An exposed β-strand is a demanding surface to recognize, because its backbone calls for precisely placed hydrogen-bond partners while its side chains mix polar and nonpolar chemistry. This was the problem posed by the PKD domain-containing protein of Candidatus Nitrososphaera gargensis, where a nanobody was modelled against a site made of strands and adjoining loops. All structures and effects described here came from computation, and none from experiment.

The target sequence was: MEVISTQGTFTANVEWIPADIGQPNNFSFNFRDGDGQPVTPAYDVELLRDNQMVPGTLRESQTSLEQEYTFNEAGNYTLRIHNVQTKHPGDVINIPLQVPPE

The starting nanobody sequence was: QVQLQESGGGLVQAGDSLRLSCAASGRTDSINVMGWFRQAPGKEREFVAGIFWRSGNTHYADFVKGRFTISRDNVKNTVYLQMNSLKPEDTAVYYCAASDKMELSGRAGYWAYWGQGTQVTVSS

Backbone model:
């Protein structure tokens, strides 16, 4: 799923392989800059629930385009991507996630 | 909005290979994930393989064990399932599926678009 950031300085294609509660989920990211060119940036990514960061989910200054998360509870989350290329600190992607019960 | 048409099913012997095809038409620009499910007589529909449309990244059910390969042709809006070393337990109706979501789910209920299915029969 391709998403444009709030200020338009980057685009991310986000891909998710869901797993059962308590098992690792795989997320994959592919970035383009404001000119539409593919980039492999440093970036931050985390999960939010009820507008609060879920403890231990922040991944800072990542260069890996693959991330694993284990959900311990079903519910509604937000995946947040920001600080892409360490520029434009207010430019974000927020994606709703629904983690179903087993 | 999205129509899926499978082809390539048939009757084969154990150990044979078979290639399934699924052509997508309609609003294909909304497709993010395509995949294959199968349903054997008396069983529930089960995930076989999936592919992310934009990246080409793939995911397989554990029972595949390297025998099946999913691939795509971006120009033809088509996905393929190459099935090698076929066994009698692979006998099923094979369904093509597509989704406009970011998740490649093993749950059939998460996929919005379905083909009519193609029968694969593997005799011993």
């Amino acid at each position: 799923m391709e998403v444009i950031s709030t200020q338009g300085t980057f685009t991310a294609n986000v891909e998710w392989i869901p797993a059962d509660i308590g098992q690792p989920n795989n997320f994959s990211f592919n970035f383009r800059d404001g000119d539409g060119q593919p980039v492999t940036p440093a970036y931050d990514v985390e999960l939010l629930r009820d507008n609060q960061m879920v403890p231990g989910t922040l991944r800072e200054s990542q260069t890996s385009l693959e991330q694993e998360y284990t959900f311990n509870e079903a519910g509604n989350y937000t995946l947040r991507i920001h600080n892409v290329q360490t520029k434009h600190p207010g430019d974000v992607i927020n994606i709703p996630l629904q983690v179903p019960p087993e | 909005q999205v129509q899926l048409q499978e082809s390539g099913g048939g009757l084969v012997q154990a150990g044979d290979s078979l290639r399934l095809s699924c052509a997508a038409s309609g609003r294909t620009d909304s497709i993010n994930v395509m995949g294959w499910f199968r349903q054997a007589p008396g069983k529930e529909r089960e995930f076989v393989a999936g592919i992310f449309w934009r990246s080409g990244n793939t995911h397989y059910a554990d029972f595949v064990k390297g025998r099946f390969t999913i691939s795509r042709d971006n120009v033809k809006n088509t996905v393929y399932l190459q099935m090698n070393s076929l066994k009698p337990e692979d006998t099923a109706v094979y369904y093509c599926a597509a989704s406009d979501k970011m998740e490649l789910s093993g749950r059939a209920g998460y996929w919005a678009y379905w083909g009519q299915g193609t029968q694969v029969t593997v005799s011993s």

Residues were numbered sequentially along each chain, without an antibody numbering scheme. In the starting model, the binder's CDR2 lay against target Asn13, Glu15 and Ile17, its CDR3 met Trp16, nearby nonpolar residues and the C-terminal prolines, and Asn32 of CDR1 touched target Met1. Each mutant carried one edit to the template, meaning the best design up to that point.

Taken alone, H59V was predicted to bind about as tightly as the template. Both histidine and valine at this CDR2 position rested against target Ile17, suggesting that a small hydrocarbon could stand in for the ring. Binder Ser55 gained a backbone hydrogen bond to target Glu15, while binder Asn57 lost its bond to the same residue. The template was unchanged.

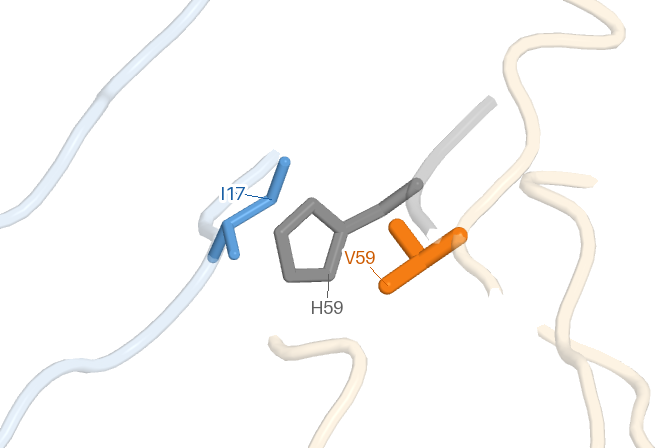
H59V beside target Ile17, with the old side chain in gray, the new one in orange and target residues in blue. These views use one predicted model apiece and draw its polar contacts as dashes; the discussion ignores those that don't recur across predictions.

For S55H, the computed verdict on binding was strongly unfavorable. Ser55, in CDR2, had hydrogen-bonded to target Glu15, whereas the histidine mutant could not be placed on the target with confidence. An imidazole may have been too large to take over from the short hydroxyl side chain, and serine was kept.

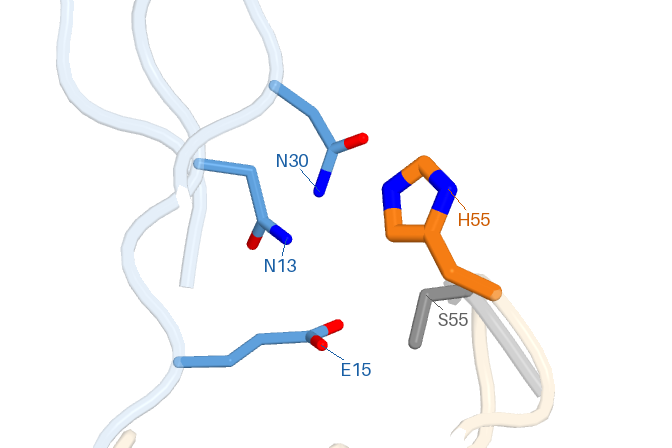
S55H with target Asn13, Glu15 and Asn30.

With F52L in place, predicted binding fell sharply. The CDR2 phenylalanine had lain against target Glu15 and Ile17, and no reliable complex emerged with leucine. Since leucine is also hydrophobic, the broad, flat shape of the ring probably mattered. The edit was discarded.

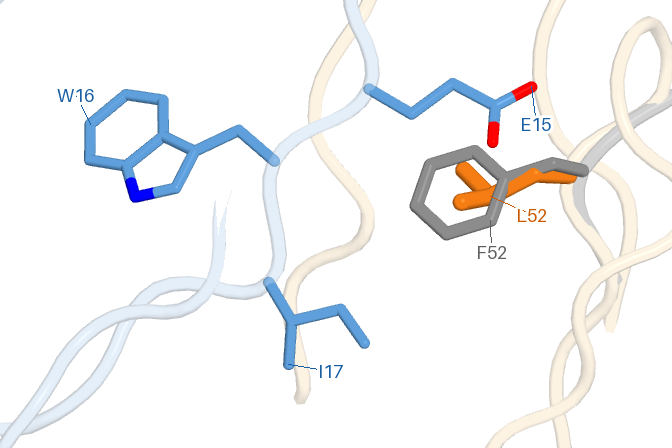
F52L laid onto the template's pose, with target Glu15, Trp16 and Ile17.

Once F52R was introduced, the binder was expected to hold the target far more loosely. Arginine might in principle have paired with target Glu15, but this mutant also lacked a dependable binding mode. A flexible, charged chain was presumably a poor cover for the nonpolar target Ile17, and Phe52 stayed.

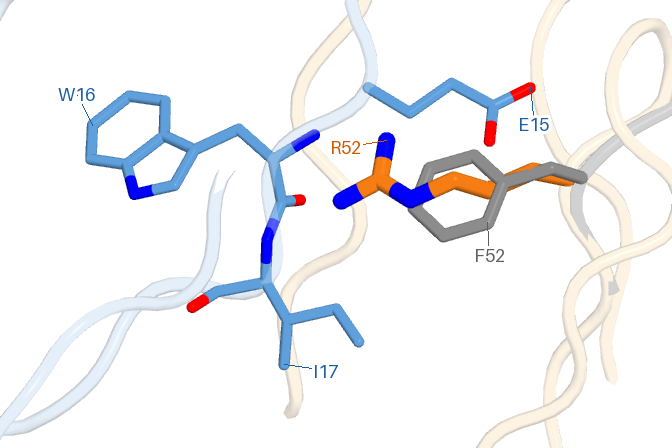
F52R superimposed on the template's pose, with target Glu15, Trp16 and Ile17.

With M102I, the modelled affinity stayed about where it was. Met102, in CDR3, had nestled among target Met1, Val14, Trp16, Ile95 and Leu97 and formed a backbone-to-backbone hydrogen bond with Trp16. The shorter isoleucine preserved all of this except the contact with Leu97, so the hydrophobic patch appeared to accept either residue. The template retained methionine.

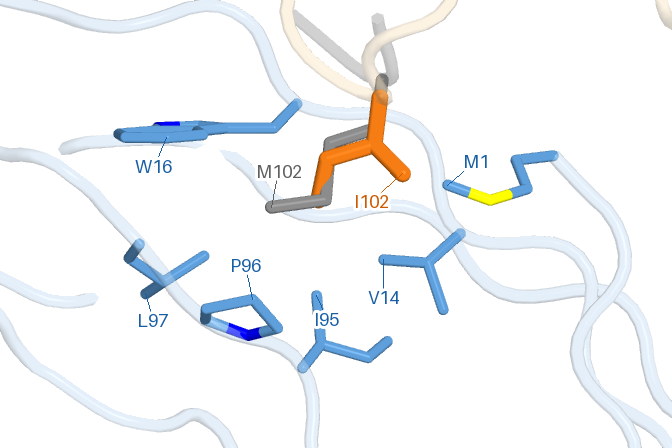
M102I among target Met1, Val14, Trp16, Ile95, Pro96 and Leu97.

For the binder carrying F52W, predicted association was disfavored relative to the template. Tryptophan still met target Glu15 and Ile17, but binder Met102 lost its backbone bond to target Trp16. Binder Arg107 also left target Pro100 and formed a salt bridge with Asp20. The larger ring may have displaced CDR3, and the edit was not kept.

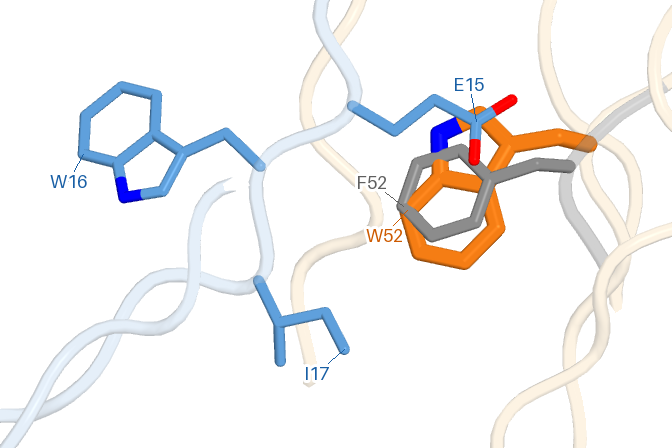
F52W against target Glu15, Trp16 and Ile17.

On its own, Y110V was expected to bind roughly as well as the template. Tyr110, in CDR3, had leaned on target Pro100, while valine made no persistent contact with the target. Aromatic rings often pair well with proline, but this pairing seemed to contribute little. With nothing gained, tyrosine remained.

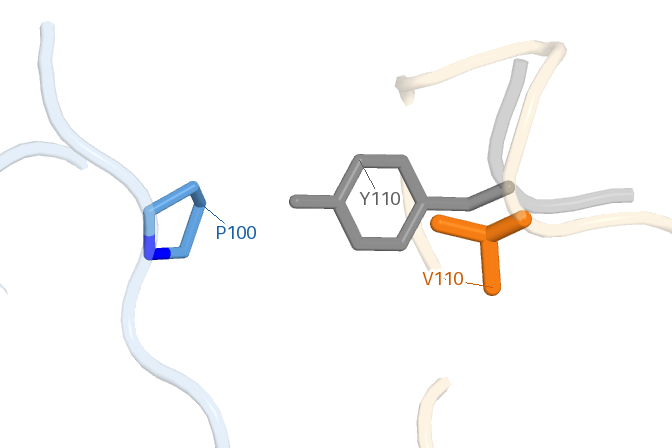
Y110V near target Pro100.

The computed verdict on R54Q was favorable for binding. Arginine and glutamine at this CDR2 position both touched target Asn13, so the contacts did not explain the gain. One possibility was that a shorter, neutral amide suited the uncharged asparagine better. This mutant became the template.

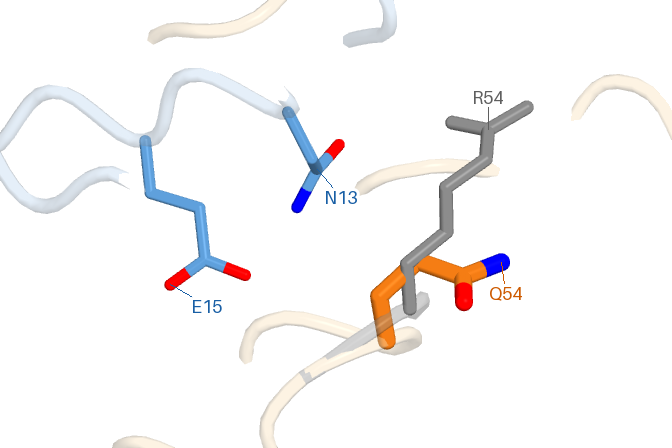
R54Q with target Asn13 and Glu15.

With N57R added, predicted binding rose. Asn57, in CDR2, had hydrogen-bonded to target Glu15. Arginine gave up that bond and reached other target residues, hydrogen-bonding to Asn26, lying against Ser28 and forming a salt bridge with Glu66. Its length and positive charge probably let it exploit a polar, acidic patch beyond the reach of asparagine. The edit was carried forward with R54Q, in a template where binder Phe52 also touched target Trp16 and binder Ser55 had an additional, backbone hydrogen bond to Glu15.

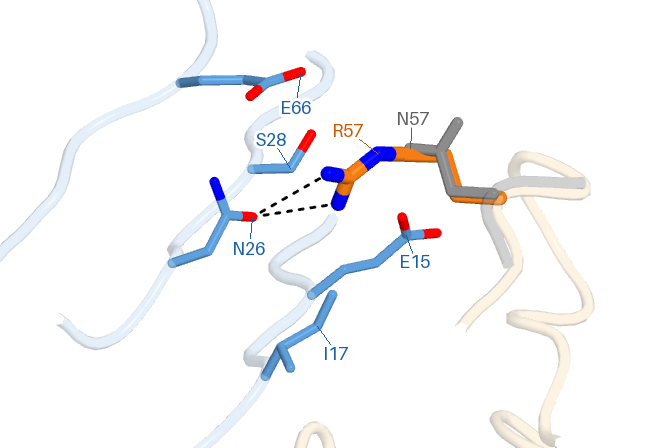
N57R with target Glu15, Ile17, Asn26, Ser28 and Glu66.

Once E103V was made, the binder was predicted to grip the target much more loosely. Valine, like the CDR3 glutamate it replaced, contacted target Trp16 and Pro18, and binder Met102 gained a contact with Glu15. In CDR2, however, Phe52 lost target Trp16, Gln54 lost Asn13, and Ser55 lost its backbone bond to Glu15. These distant losses suggested a shift in how the binder sat, and the edit was dropped.

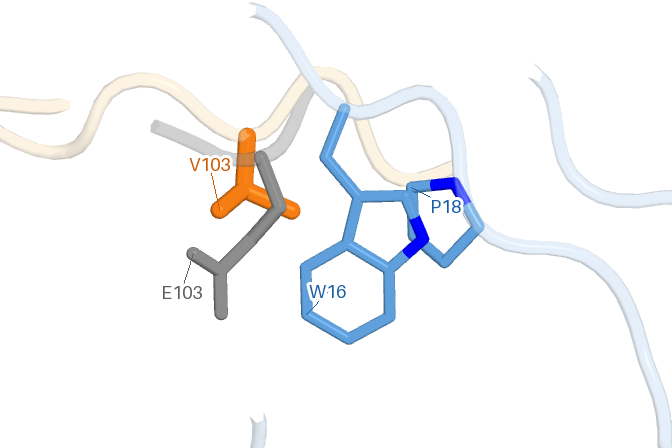
E103V beside target Trp16 and Pro18.

With E103M, the computed affinity fell. Methionine, unbranched like glutamate, preserved the contacts with target Trp16 and Pro18, but binder Arg107 came away from target Pro100. Glu103 had no salt bridge to the target, so any benefit of its carboxylate may have been indirect, perhaps in shaping CDR3. Glutamate was retained.

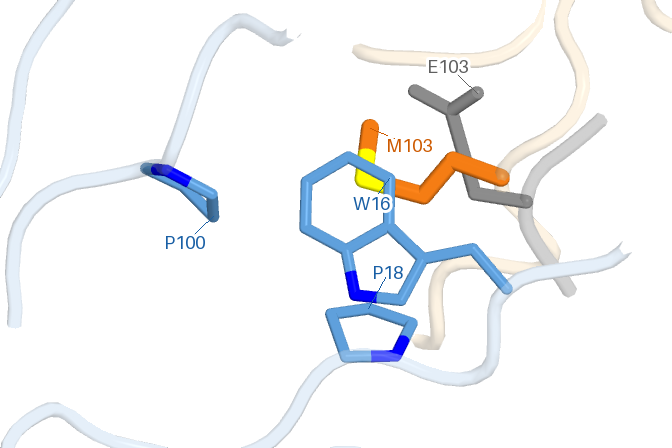
E103M with target Trp16, Pro18 and Pro100.

For the binder carrying E103Y, modelled association was heavily disfavored. Tyrosine kept the contacts with target Trp16 and Pro18 and extended to Pro101. Meanwhile, binder Phe52 and Met102 both stopped packing against Trp16, and binder Arg107 against Pro100. The ring's added reach apparently came at the expense of the wider fit, and it too was rejected.

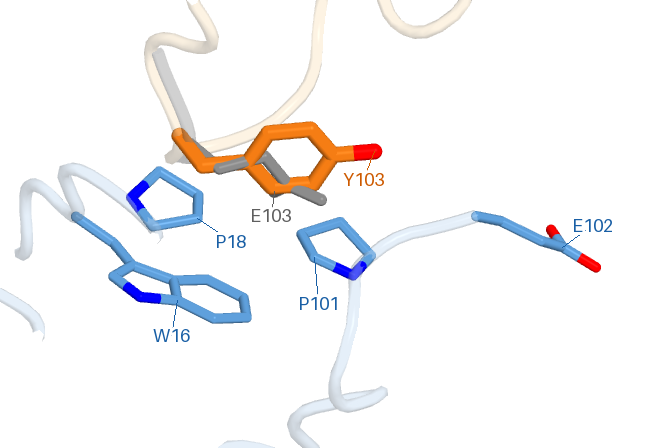
E103Y with target Trp16, Pro18, Pro101 and Glu102.

Considered alone, L104I was predicted to bind less tightly than the template. Either residue at this CDR3 position made a backbone-to-backbone hydrogen bond with target Trp16. Binder Met102 gained contact with target Glu15, but binder Phe52 lost Trp16, Gln54 lost Asn13, and Ser55 lost its backbone bond to Glu15. E103V had produced the same pattern, hinting that branching next to the backbone at these two positions altered the seating of the binder. Leucine stayed.

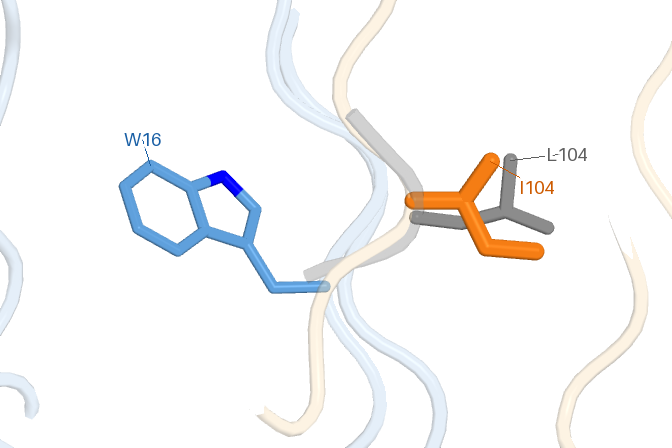
L104I next to target Trp16.

In the case of R107F, the predicted verdict on binding was decidedly unfavorable. Arg107, in CDR3, had rested on target Pro100 and hydrogen-bonded to the backbone of Pro101, and the phenylalanine mutant yielded no trustworthy arrangement on the target. A phenyl ring cannot donate that bond, and it may also have been ill suited to the acidic C-terminus. Arginine was kept.

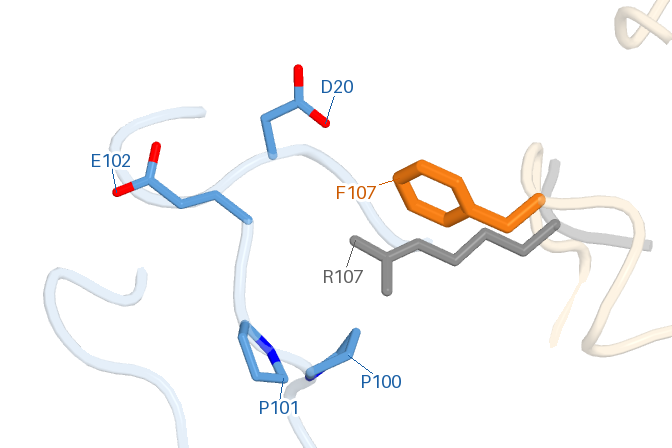
R107F with target Asp20, Pro100, Pro101 and Glu102.

With F52Y in place, modelled binding dropped steeply. Tyrosine still touched target Glu15 and formed a hydrogen bond to the backbone of Trp16, but it no longer packed against Trp16 or Ile17. Binder Gln54 lost Asn13, Ser55 lost its backbone bond to Glu15, and Arg57 lost Ser28. Accommodating the hydroxyl plausibly pulled the ring off its nonpolar partners, and the template was left as it was.

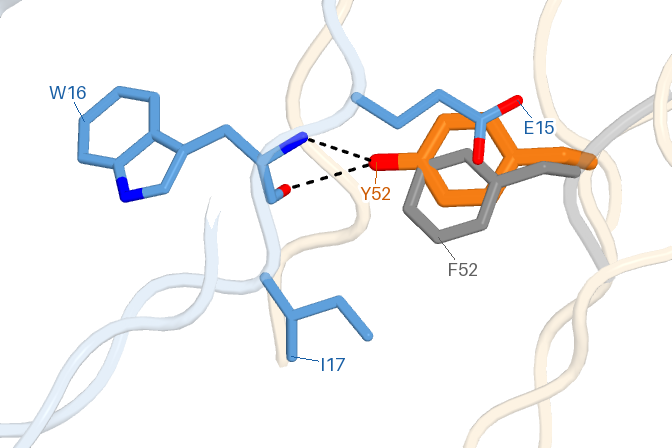
F52Y with target Glu15, Trp16 and Ile17.

Once S55I was introduced, the binder was expected to associate far more weakly. Isoleucine lay against target Glu15 but made neither the side-chain nor the backbone hydrogen bond of serine. Binder Phe52, Gln54 and Arg57 also lost their contacts with target Trp16, Asn13 and Ser28, respectively. Together with S55H, this pointed to a need for a small hydrogen-bond donor, and serine remained.

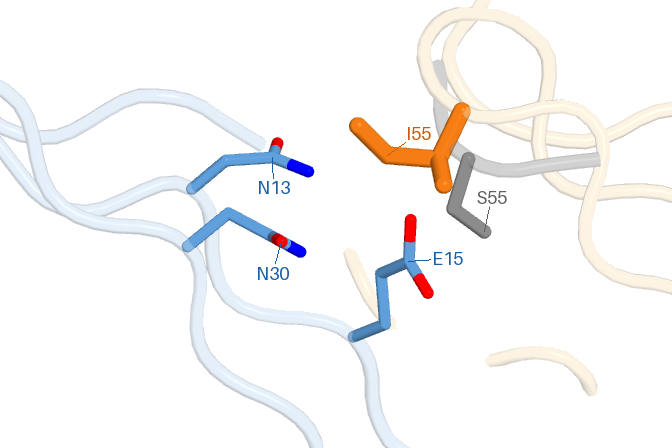
S55I with target Asn13, Glu15 and Asn30.

The best design overall was therefore R54Q+N57R. It was predicted to bind better than the starting nanobody, with moderate confidence in the modelled interface.

Its sequence was: QVQLQESGGGLVQAGDSLRLSCAASGRTDSINVMGWFRQAPGKEREFVAGIFWQSGRTHYADFVKGRFTISRDNVKNTVYLQMNSLKPEDTAVYYCAASDKMELSGRAGYWAYWGQGTQVTVSS

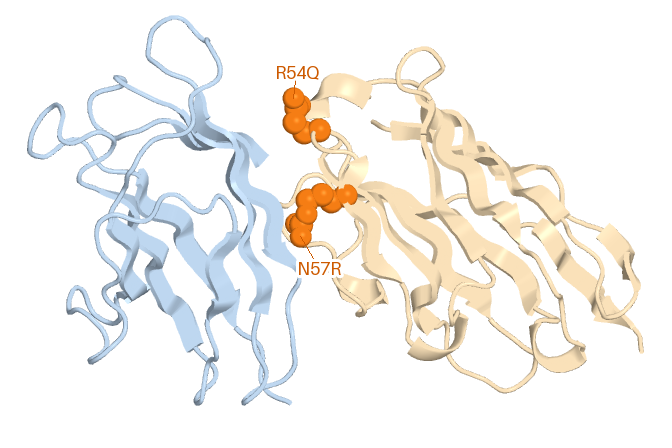
The whole final complex, with the target in pale blue, the binder in pale orange and the side chains changed by R54Q+N57R as orange spheres.

Taken together, the predictions favored a binder that held the target strand from Asn13 to Ile17 with both CDR2 and CDR3. In CDR2, they favored phenylalanine at 52 against target Glu15, Trp16 and Ile17, a small hydroxyl at 55 for Glu15, a neutral amide at 54 beside Asn13, and a long cation at 57 reaching Glu66. In CDR3, they favored backbone bonds from positions 102 and 104 to target Trp16, with methionine or isoleucine at 102 in the hydrophobic patch, glutamate at 103, leucine at 104, and arginine at 107 for the C-terminal loop. Binder positions 59 and 110 each tolerated valine. The changes to avoid were aliphatic, charged, enlarged or hydroxylated replacements for Phe52, bulk at 55, hydrophobic residues at 103, β-branching at 104, and a phenyl ring at 107. A new local contact was no guarantee of better predicted binding when the surrounding interface loosened.